Editing a minibinder against TolA

The target is the cell envelope integrity protein TolA from Erwiniaceae, possibly a single domain of it: MKKSFFLALVVLLAGCQSNPQSQVRLKAKQSSKFPTAVELKNQCESQIPQAKADRDTLLWVCQFTSAIQYRLFDTDLYRGKICTLQVTQPVGQQPTDVMVLEGNQKLCAAAVDAIKGAIESETFPMRPKSMNEVIPVRVAPQ

The starting binder has 70 residues: MERISAEEKYRLLREFKERFGDRDFETPREFAAEFGLFILAKRNGVDPSLLYHPFVQIFAEEFKRAIELQ

The predicted pose of the binder on its target:
Amino acid sequence: MKKSFFLALVVLLAGCQSNPQSQVRLKAKQSSKFPTAVELKNQCESQIPQAKADRDTLLWVCQFTSAIQYRLFDTDLYRGKICTLQVTQPVGQQPTDVMVLEGNQKLCAAAVDAIKGAIESETFPMRPKSMNEVIPVRVAPQ
Amino acid sequence: MERISAEEKYRLLREFKERFGDRDFETPREFAAEFGLFILAKRNGVDPSLLYHPFVQIFAEEFKRAIELQ
């Protein structure tokens, strides 16, 4: 009953016209539930062999990219676009800076917002000491 | 730190290009960092798709060491 009432209201407002409205709803739904740092760590650890010599680096890559990815919306609309940026992350801290180098303006704005949101929520993993603190990042939805 | 043979590196390069060859790389350094990360994942028994998020890539210079042959 409630599902049918809700669906009927949405359909009437959309007027059977637009795909952008359905994508806005998917974006809003996805944005309401971001994984925590602990959840990302657990997801990545389950898939990365603990005994391997490069585990800390691979775990960090997995968690770092996931912290950004889950906060990116409307990625299908940016297919074929790129954003190149640098994230500065000192040892033992969340990133302290994000600098856009080049790319699609709307995608870069979305990427910066995703990174800032992840910083604010303390979602990024600790950086391995073996990595430089300036991290080149590209966002390129495919 | 066992390095990969030239034959294995070539095979891995073909696999990398087949799976990720449509990705845009602005420079040879970006390509090398991504290929280095691919090799790093493969030699550690990690599925590269776990690290190769379709939207977000890291081009750290440190990954390029995985490409060294000897």

The site combines a helical face of the target, bearing Leu58, Val61 and Thr65, with a strand running through Pro136 and Arg138. Target loops carrying Asp54 and Met131 flank it. All structures here are computed models of target and binder together, and every outcome is a prediction drawn from them, not a measurement. Each candidate is made by editing the parent sequence, the best binder so far.

1. Q: What does Lys64→Ala do? A: It gives a predicted gain and is carried forward. Neither side chain, in the binder's third helix, touches the target steadily. New packing appears elsewhere, with binder Glu26 and Gln57 against target Arg138 and binder Glu62 against target Ser130, so the benefit is probably indirect.

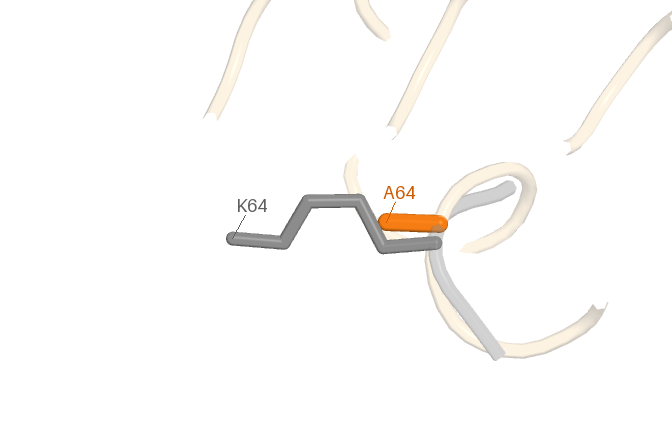
Lys64→Ala is shown with the old side chain gray and the new orange; target residues, blue in other close-ups, are too distant to appear. Here and below, any dashes link polar atoms that lie close in one sampled model; the text goes by what most predictions agree on, which may be fewer bonds.

2. Q: How does Leu40→Ile/Pro54→Tyr/Val56→Ser fare? A: It scores far below the parent sequence. Leu40 rests against target Asp54 beforehand, while Pro54 and Val56 only graze the target; afterward, the binder cannot be placed reliably. A polar serine may suit the binder's strand poorly, but the three effects cannot be separated.

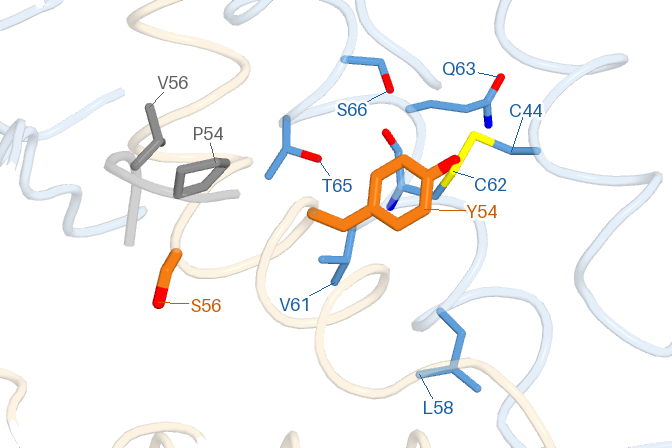
Pro54→Tyr/Val56→Ser is laid onto the earlier pose, beside target Leu58, Val61, Cys62 and Thr65.

3. Q: What follows from Gln57→Glu, in the binder's strand? A: The predicted effect is negative. Glutamate keeps the backbone hydrogen bond to target Arg138 and adds a salt bridge, but binder Glu26 loses its own bridge and packing there. The two acids may compete for one arginine.

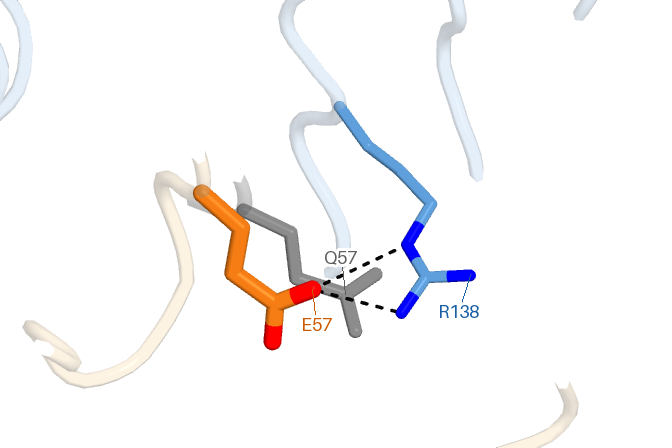
Gln57→Glu is shown with target Arg138.

4. Q: Where does Asp24→Pro/Asn44→Asp/Phe55→Gly land? A: It scores above the parent sequence and replaces it. Pro24 gives up a hydrogen bond to target Arg138. Asp44 keeps the packing against target Lys52, Asp54 and Leu58, and hydrogen-bonds to the backbone of Asp54 despite their like charges. Gly55 sheds contacts with target Leu72, Thr75 and Pro141 but retains the backbone bond to Ala140. The ring seems dispensable, though no single edit can take the credit.

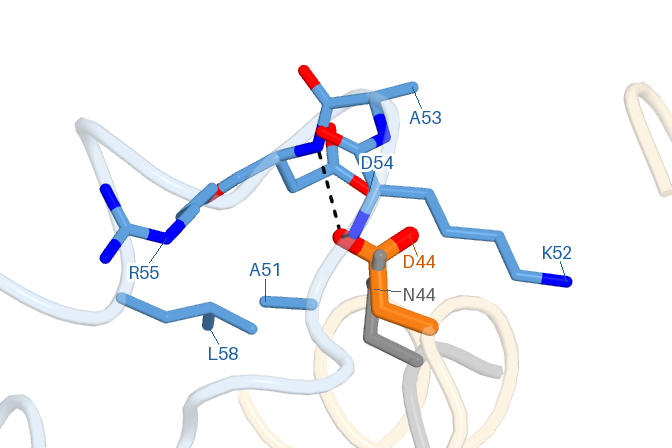
Asn44→Asp is shown among target Lys52, Asp54 and Leu58.

5. Q: And Leu51→Val, in a binder loop? A: A large predicted loss follows. Leucine lies against target Leu58, Val61 and Cys62, whereas the valine candidate has no dependable placement. A shorter side chain that branches near the backbone probably fills this hydrophobic patch less well.

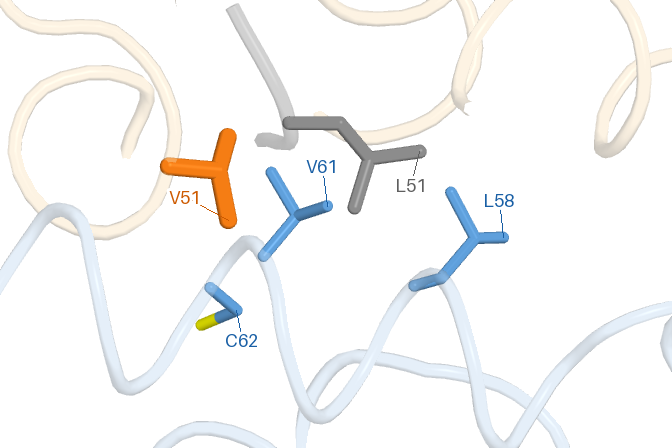
Leu51→Val faces target Leu58, Val61 and Cys62.

6. Q: What comes of Asp44→Arg/Arg65→Thr? A: The pair is predicted to destabilize the complex greatly. Binder Asp44 fits against the target loop around Asp54, while Arg65 has no lasting contact. Arginine's bulk at 44 is therefore the likelier cause, but the new model is too uncertain to confirm it.

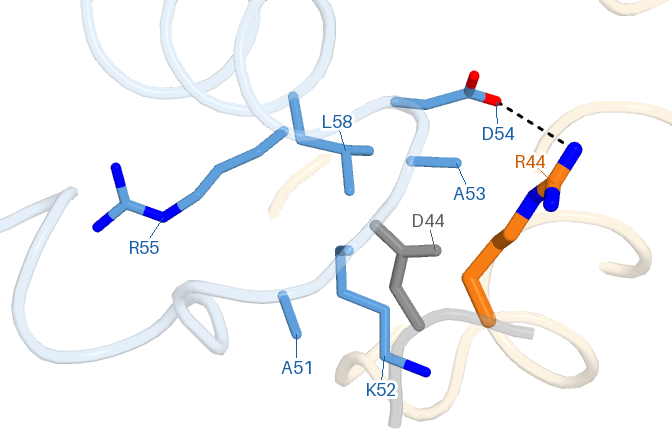
Asp44→Arg appears beside target Lys52, Asp54 and Arg55.

7. Q: What about Asp44→Val alone? A: It scores far below the parent sequence, with no convincing bound arrangement. Valine's side chain cannot hydrogen-bond to target Asp54. Since asparagine and aspartate both make such a bond, this position appears to favor a compact polar residue.

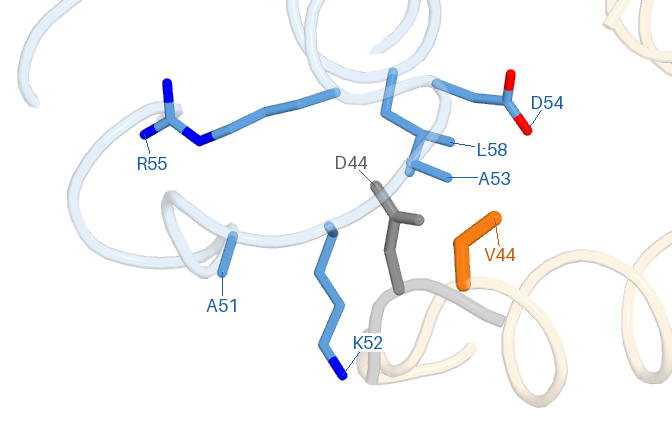
Asp44→Val is drawn with target Lys52, Asp54 and Leu58.

8. Q: How does Glu26→Gly/Leu37→Pro/Leu51→Ile compare? A: The predicted effect is strongly negative. Gly26 loses the salt bridge to target Arg138, Pro37 loses contact with target Val61, and Ile51 keeps only target Leu58 among its partners. Proline may also distort the binder's second helix, where Glu30 and Asp44 lose polar contacts. Any of the edits could contribute.

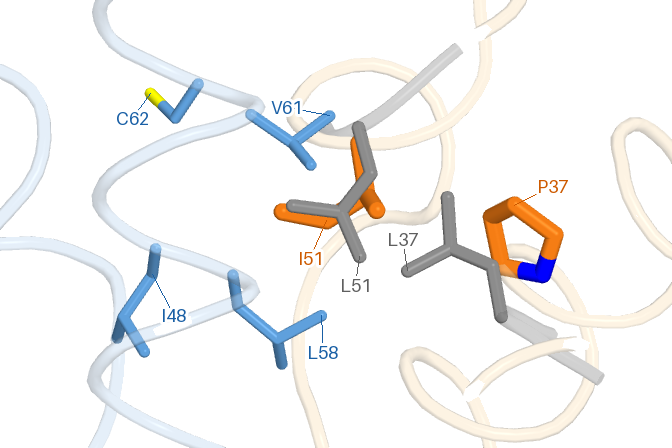
Leu37→Pro/Leu51→Ile is shown near target Ile48, Leu58, Val61 and Cys62.

9. Q: What happens with Glu62→Met, in the third helix? A: The result is a large predicted loss. Glutamate lies against target Met131 and Asn132 and hydrogen-bonds to the latter's backbone. With methionine the binder's position becomes uncertain, suggesting that a hydrophobic chain cannot replace this polar anchor.

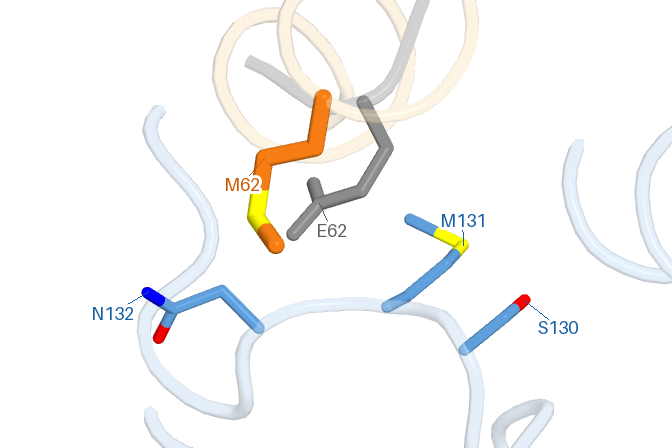
Glu62→Met is overlaid on the earlier pose, with target Ser130, Met131 and Asn132.

10. Q: Which way does Leu51→Val/Gln57→Leu/Ala60→Ser go? A: It scores below the parent sequence. Val51 trades packing against target Cys62 for a backbone hydrogen bond. Leu57 keeps its backbone bond to target Arg138 but loses the packing, and Ser60 only brushes target Met131. Why the loss is milder than with Leu51→Val alone remains unclear.

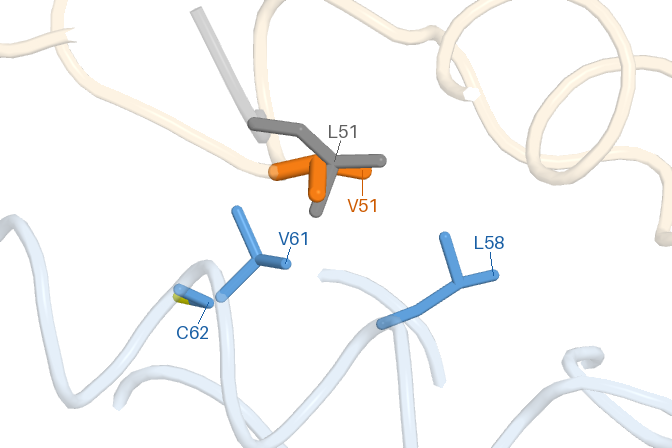
Leu51→Val is drawn beside target Leu58, Val61 and Cys62.

11. Q: What is the effect of Pro24→Glu/Leu37→Asp/Phe59→Tyr? A: It is predicted to destabilize the complex severely, leaving no trustworthy pose. In the parent sequence, Pro24 skims the target, Leu37 meets target Val61 and Phe59 lies against target Arg138. Putting a charge beside Val61 is a plausible cost, though the other edits may share the blame.

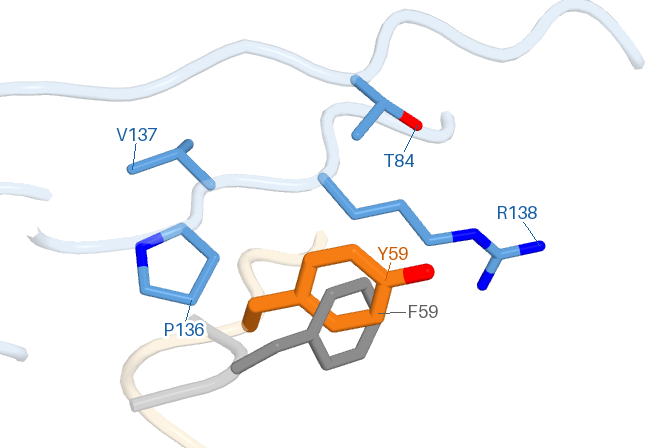
Phe59→Tyr appears with target Pro136, Val137 and Arg138.

12. Q: And Val56→Ile, in the strand? A: It scores about level with the parent sequence, which is retained. Both side chains contact target Thr65, Ile68 and Gln69. Both also suit a strand, and the extra carbon finds no new partner.

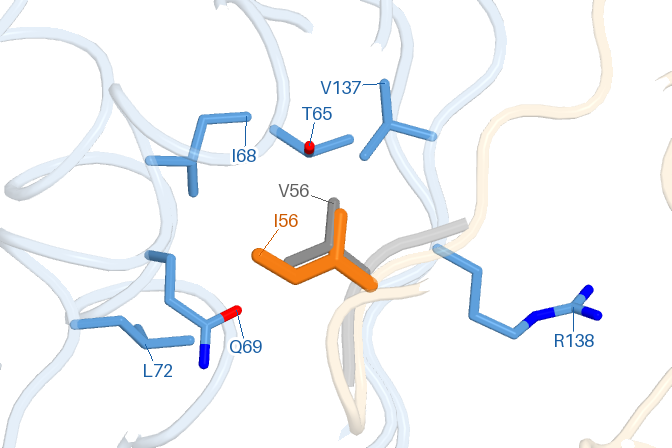
Val56→Ile is shown against target Thr65, Ile68 and Gln69.

13. Q: What does Leu37→Lys bring? A: It brings a large predicted loss. Leucine covers target Val61, whereas lysine leaves the binder without a reliable placement. Together with the proline and aspartate candidates, this suggests that position 37 needs a hydrophobic residue comfortable in a helix.

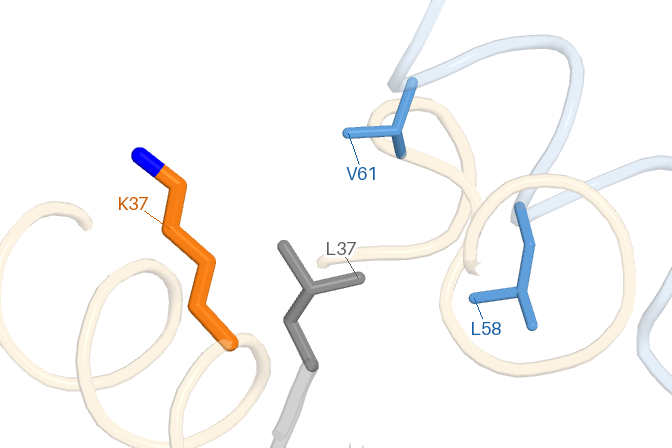
Leu37→Lys is superimposed on the earlier pose, near target Leu58 and Val61.

14. Q: How does His53→Pro/Ala60→Ser turn out? A: The predicted effect is positive, and both edits enter the parent sequence. Pro53 gives up histidine's hydrogen bonds to target Thr65 and Ser66 but still rests against Thr65 and Gln69. Ser60, like alanine, makes only glancing contact. Binder Arg43 gains a salt bridge to target Asp54, and binder Ile58 gains contact with target Val61. Proline may stiffen the loop usefully, but neither edit is tested alone.

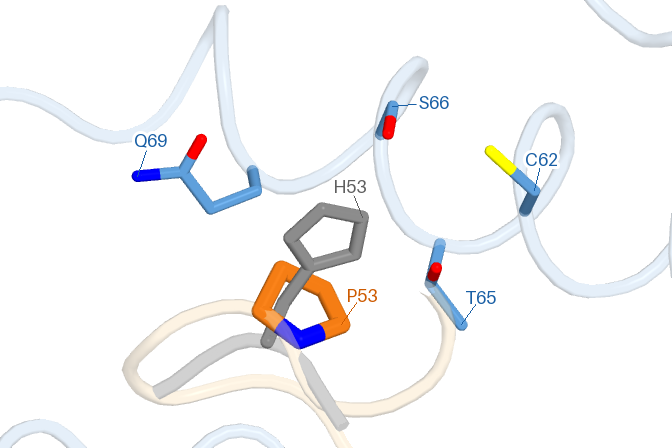
His53→Pro is shown beside target Thr65, Ser66 and Gln69.

15. Q: What results from Glu30→Asp, in the second helix? A: The candidate scores far below the parent sequence. The shorter acid still forms a salt bridge with target Arg138. Elsewhere, binder Glu62 loses its hydrogen bond to target Asn132, and binder Ile58 gains contact with target Val137. These shifts do not readily explain so large a drop.

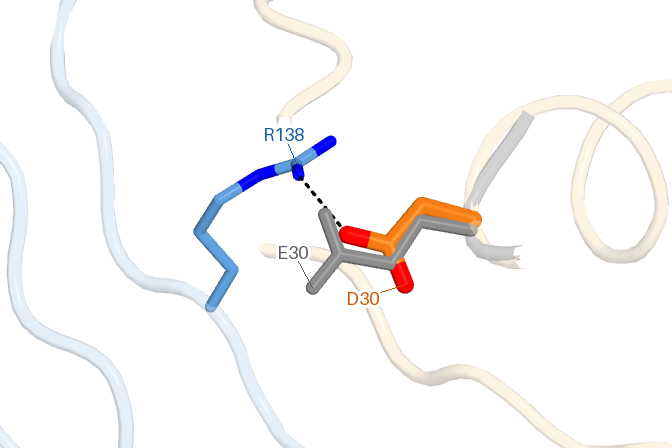
Glu30→Asp is drawn with target Arg138.

16. Q: How does Gln57→Leu do on its own? A: The predicted loss is large. Glutamine pairs its backbone with target Arg138 and lies alongside that residue; with leucine, no clear pose emerges. A neutral polar side chain seems to suit this spot better than either a hydrocarbon or an acid.

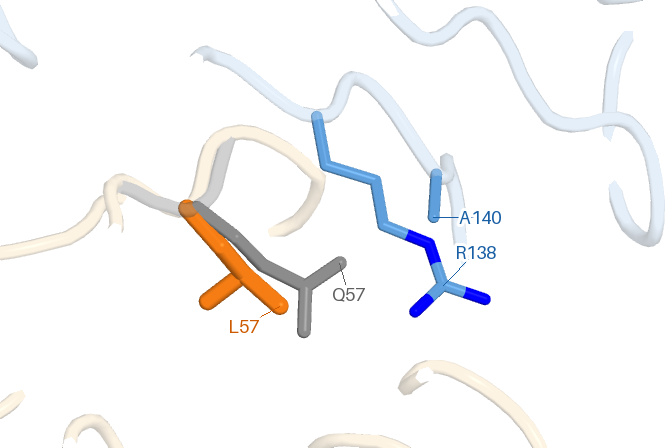
Gln57→Leu appears near target Arg138 and Ala140.

17. Q: What about Leu51→Val/Phe59→Ala? A: Together they are predicted to destabilize the complex greatly. Val51 holds onto target Leu58 but loses Val61 and Cys62. Ala59 retains the backbone bond to target Pro136 without the ring's packing against Pro136 and Arg138. Valine alone is already costly in candidate 5, so alanine's share is unknown.

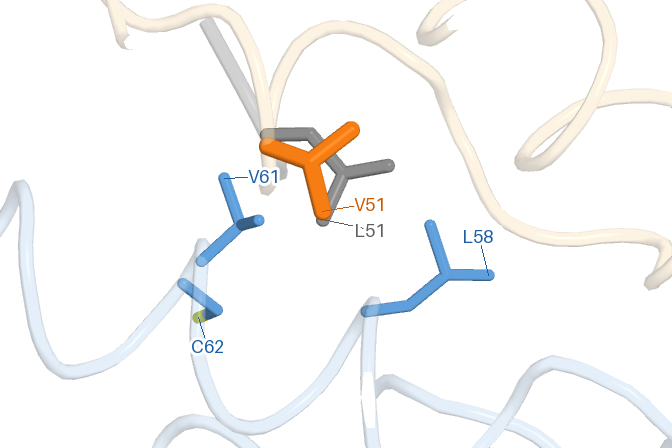
Leu51→Val is shown with target Leu58, Val61 and Cys62.

18. Q: Where does Glu30→Asp/Phe59→Ala stand? A: It scores far below the parent sequence. Asp30 scarcely reaches target Arg138, and Ala59 again keeps only its backbone bond. Binder Glu34 picks up a salt bridge to that arginine, while binder Arg23 brings a like charge near it. Because Glu30→Asp alone gives a large predicted loss, the ring's contribution stays unresolved.

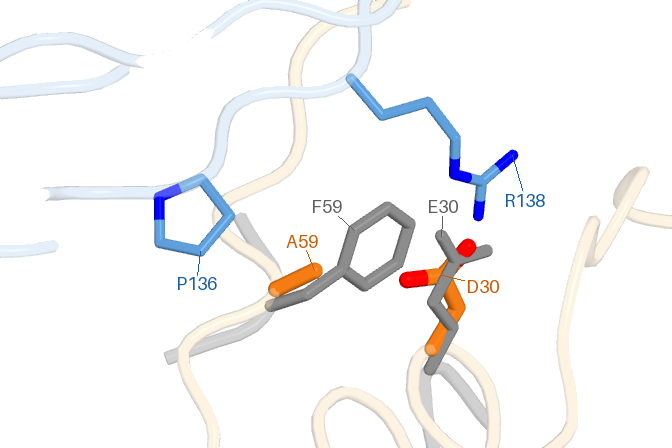
Glu30→Asp/Phe59→Ala is drawn with target Pro136 and Arg138.

The best design is candidate 14, which scores far above the start and carries Asp24→Pro/Asn44→Asp/His53→Pro/Phe55→Gly/Ala60→Ser/Lys64→Ala. Its interface is predicted with confidence, and its sequence is: MERISAEEKYRLLREFKERFGDRPFETPREFAAEFGLFILAKRDGVDPSLLYPPGVQIFSEEFARAIELQ

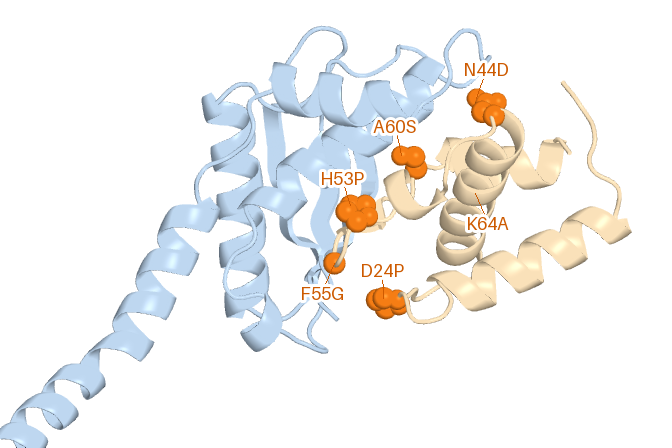
The final complex shows the target in pale blue and the binder in pale orange, with side chains changed from the start as orange spheres.

What, then, does this target want from a binder? The predictions favor hydrophobic cover for its helical face, especially leucines at binder positions 37 and 51, alongside the unedited Ile58 and Phe63. Valine or isoleucine serves at 56. The backbones of binder residues 55, 57 and 59 pair with target Ala140, Arg138 and Pro136, and the loop leading into them accommodates proline at 53 and glycine at 55.

Around target Arg138, the models favor binder glutamate at 30 and glutamine at 57, with less direct support for Glu26 and Phe59. At the flanks, they favor a compact hydrogen-bonding residue at 44 and glutamate at 62. They argue against charge or proline at 37, valine or isoleucine at 51, arginine or valine at 44, a shorter acid at 30, an added acid at 57, and hydrophobic replacements at 57 or 62.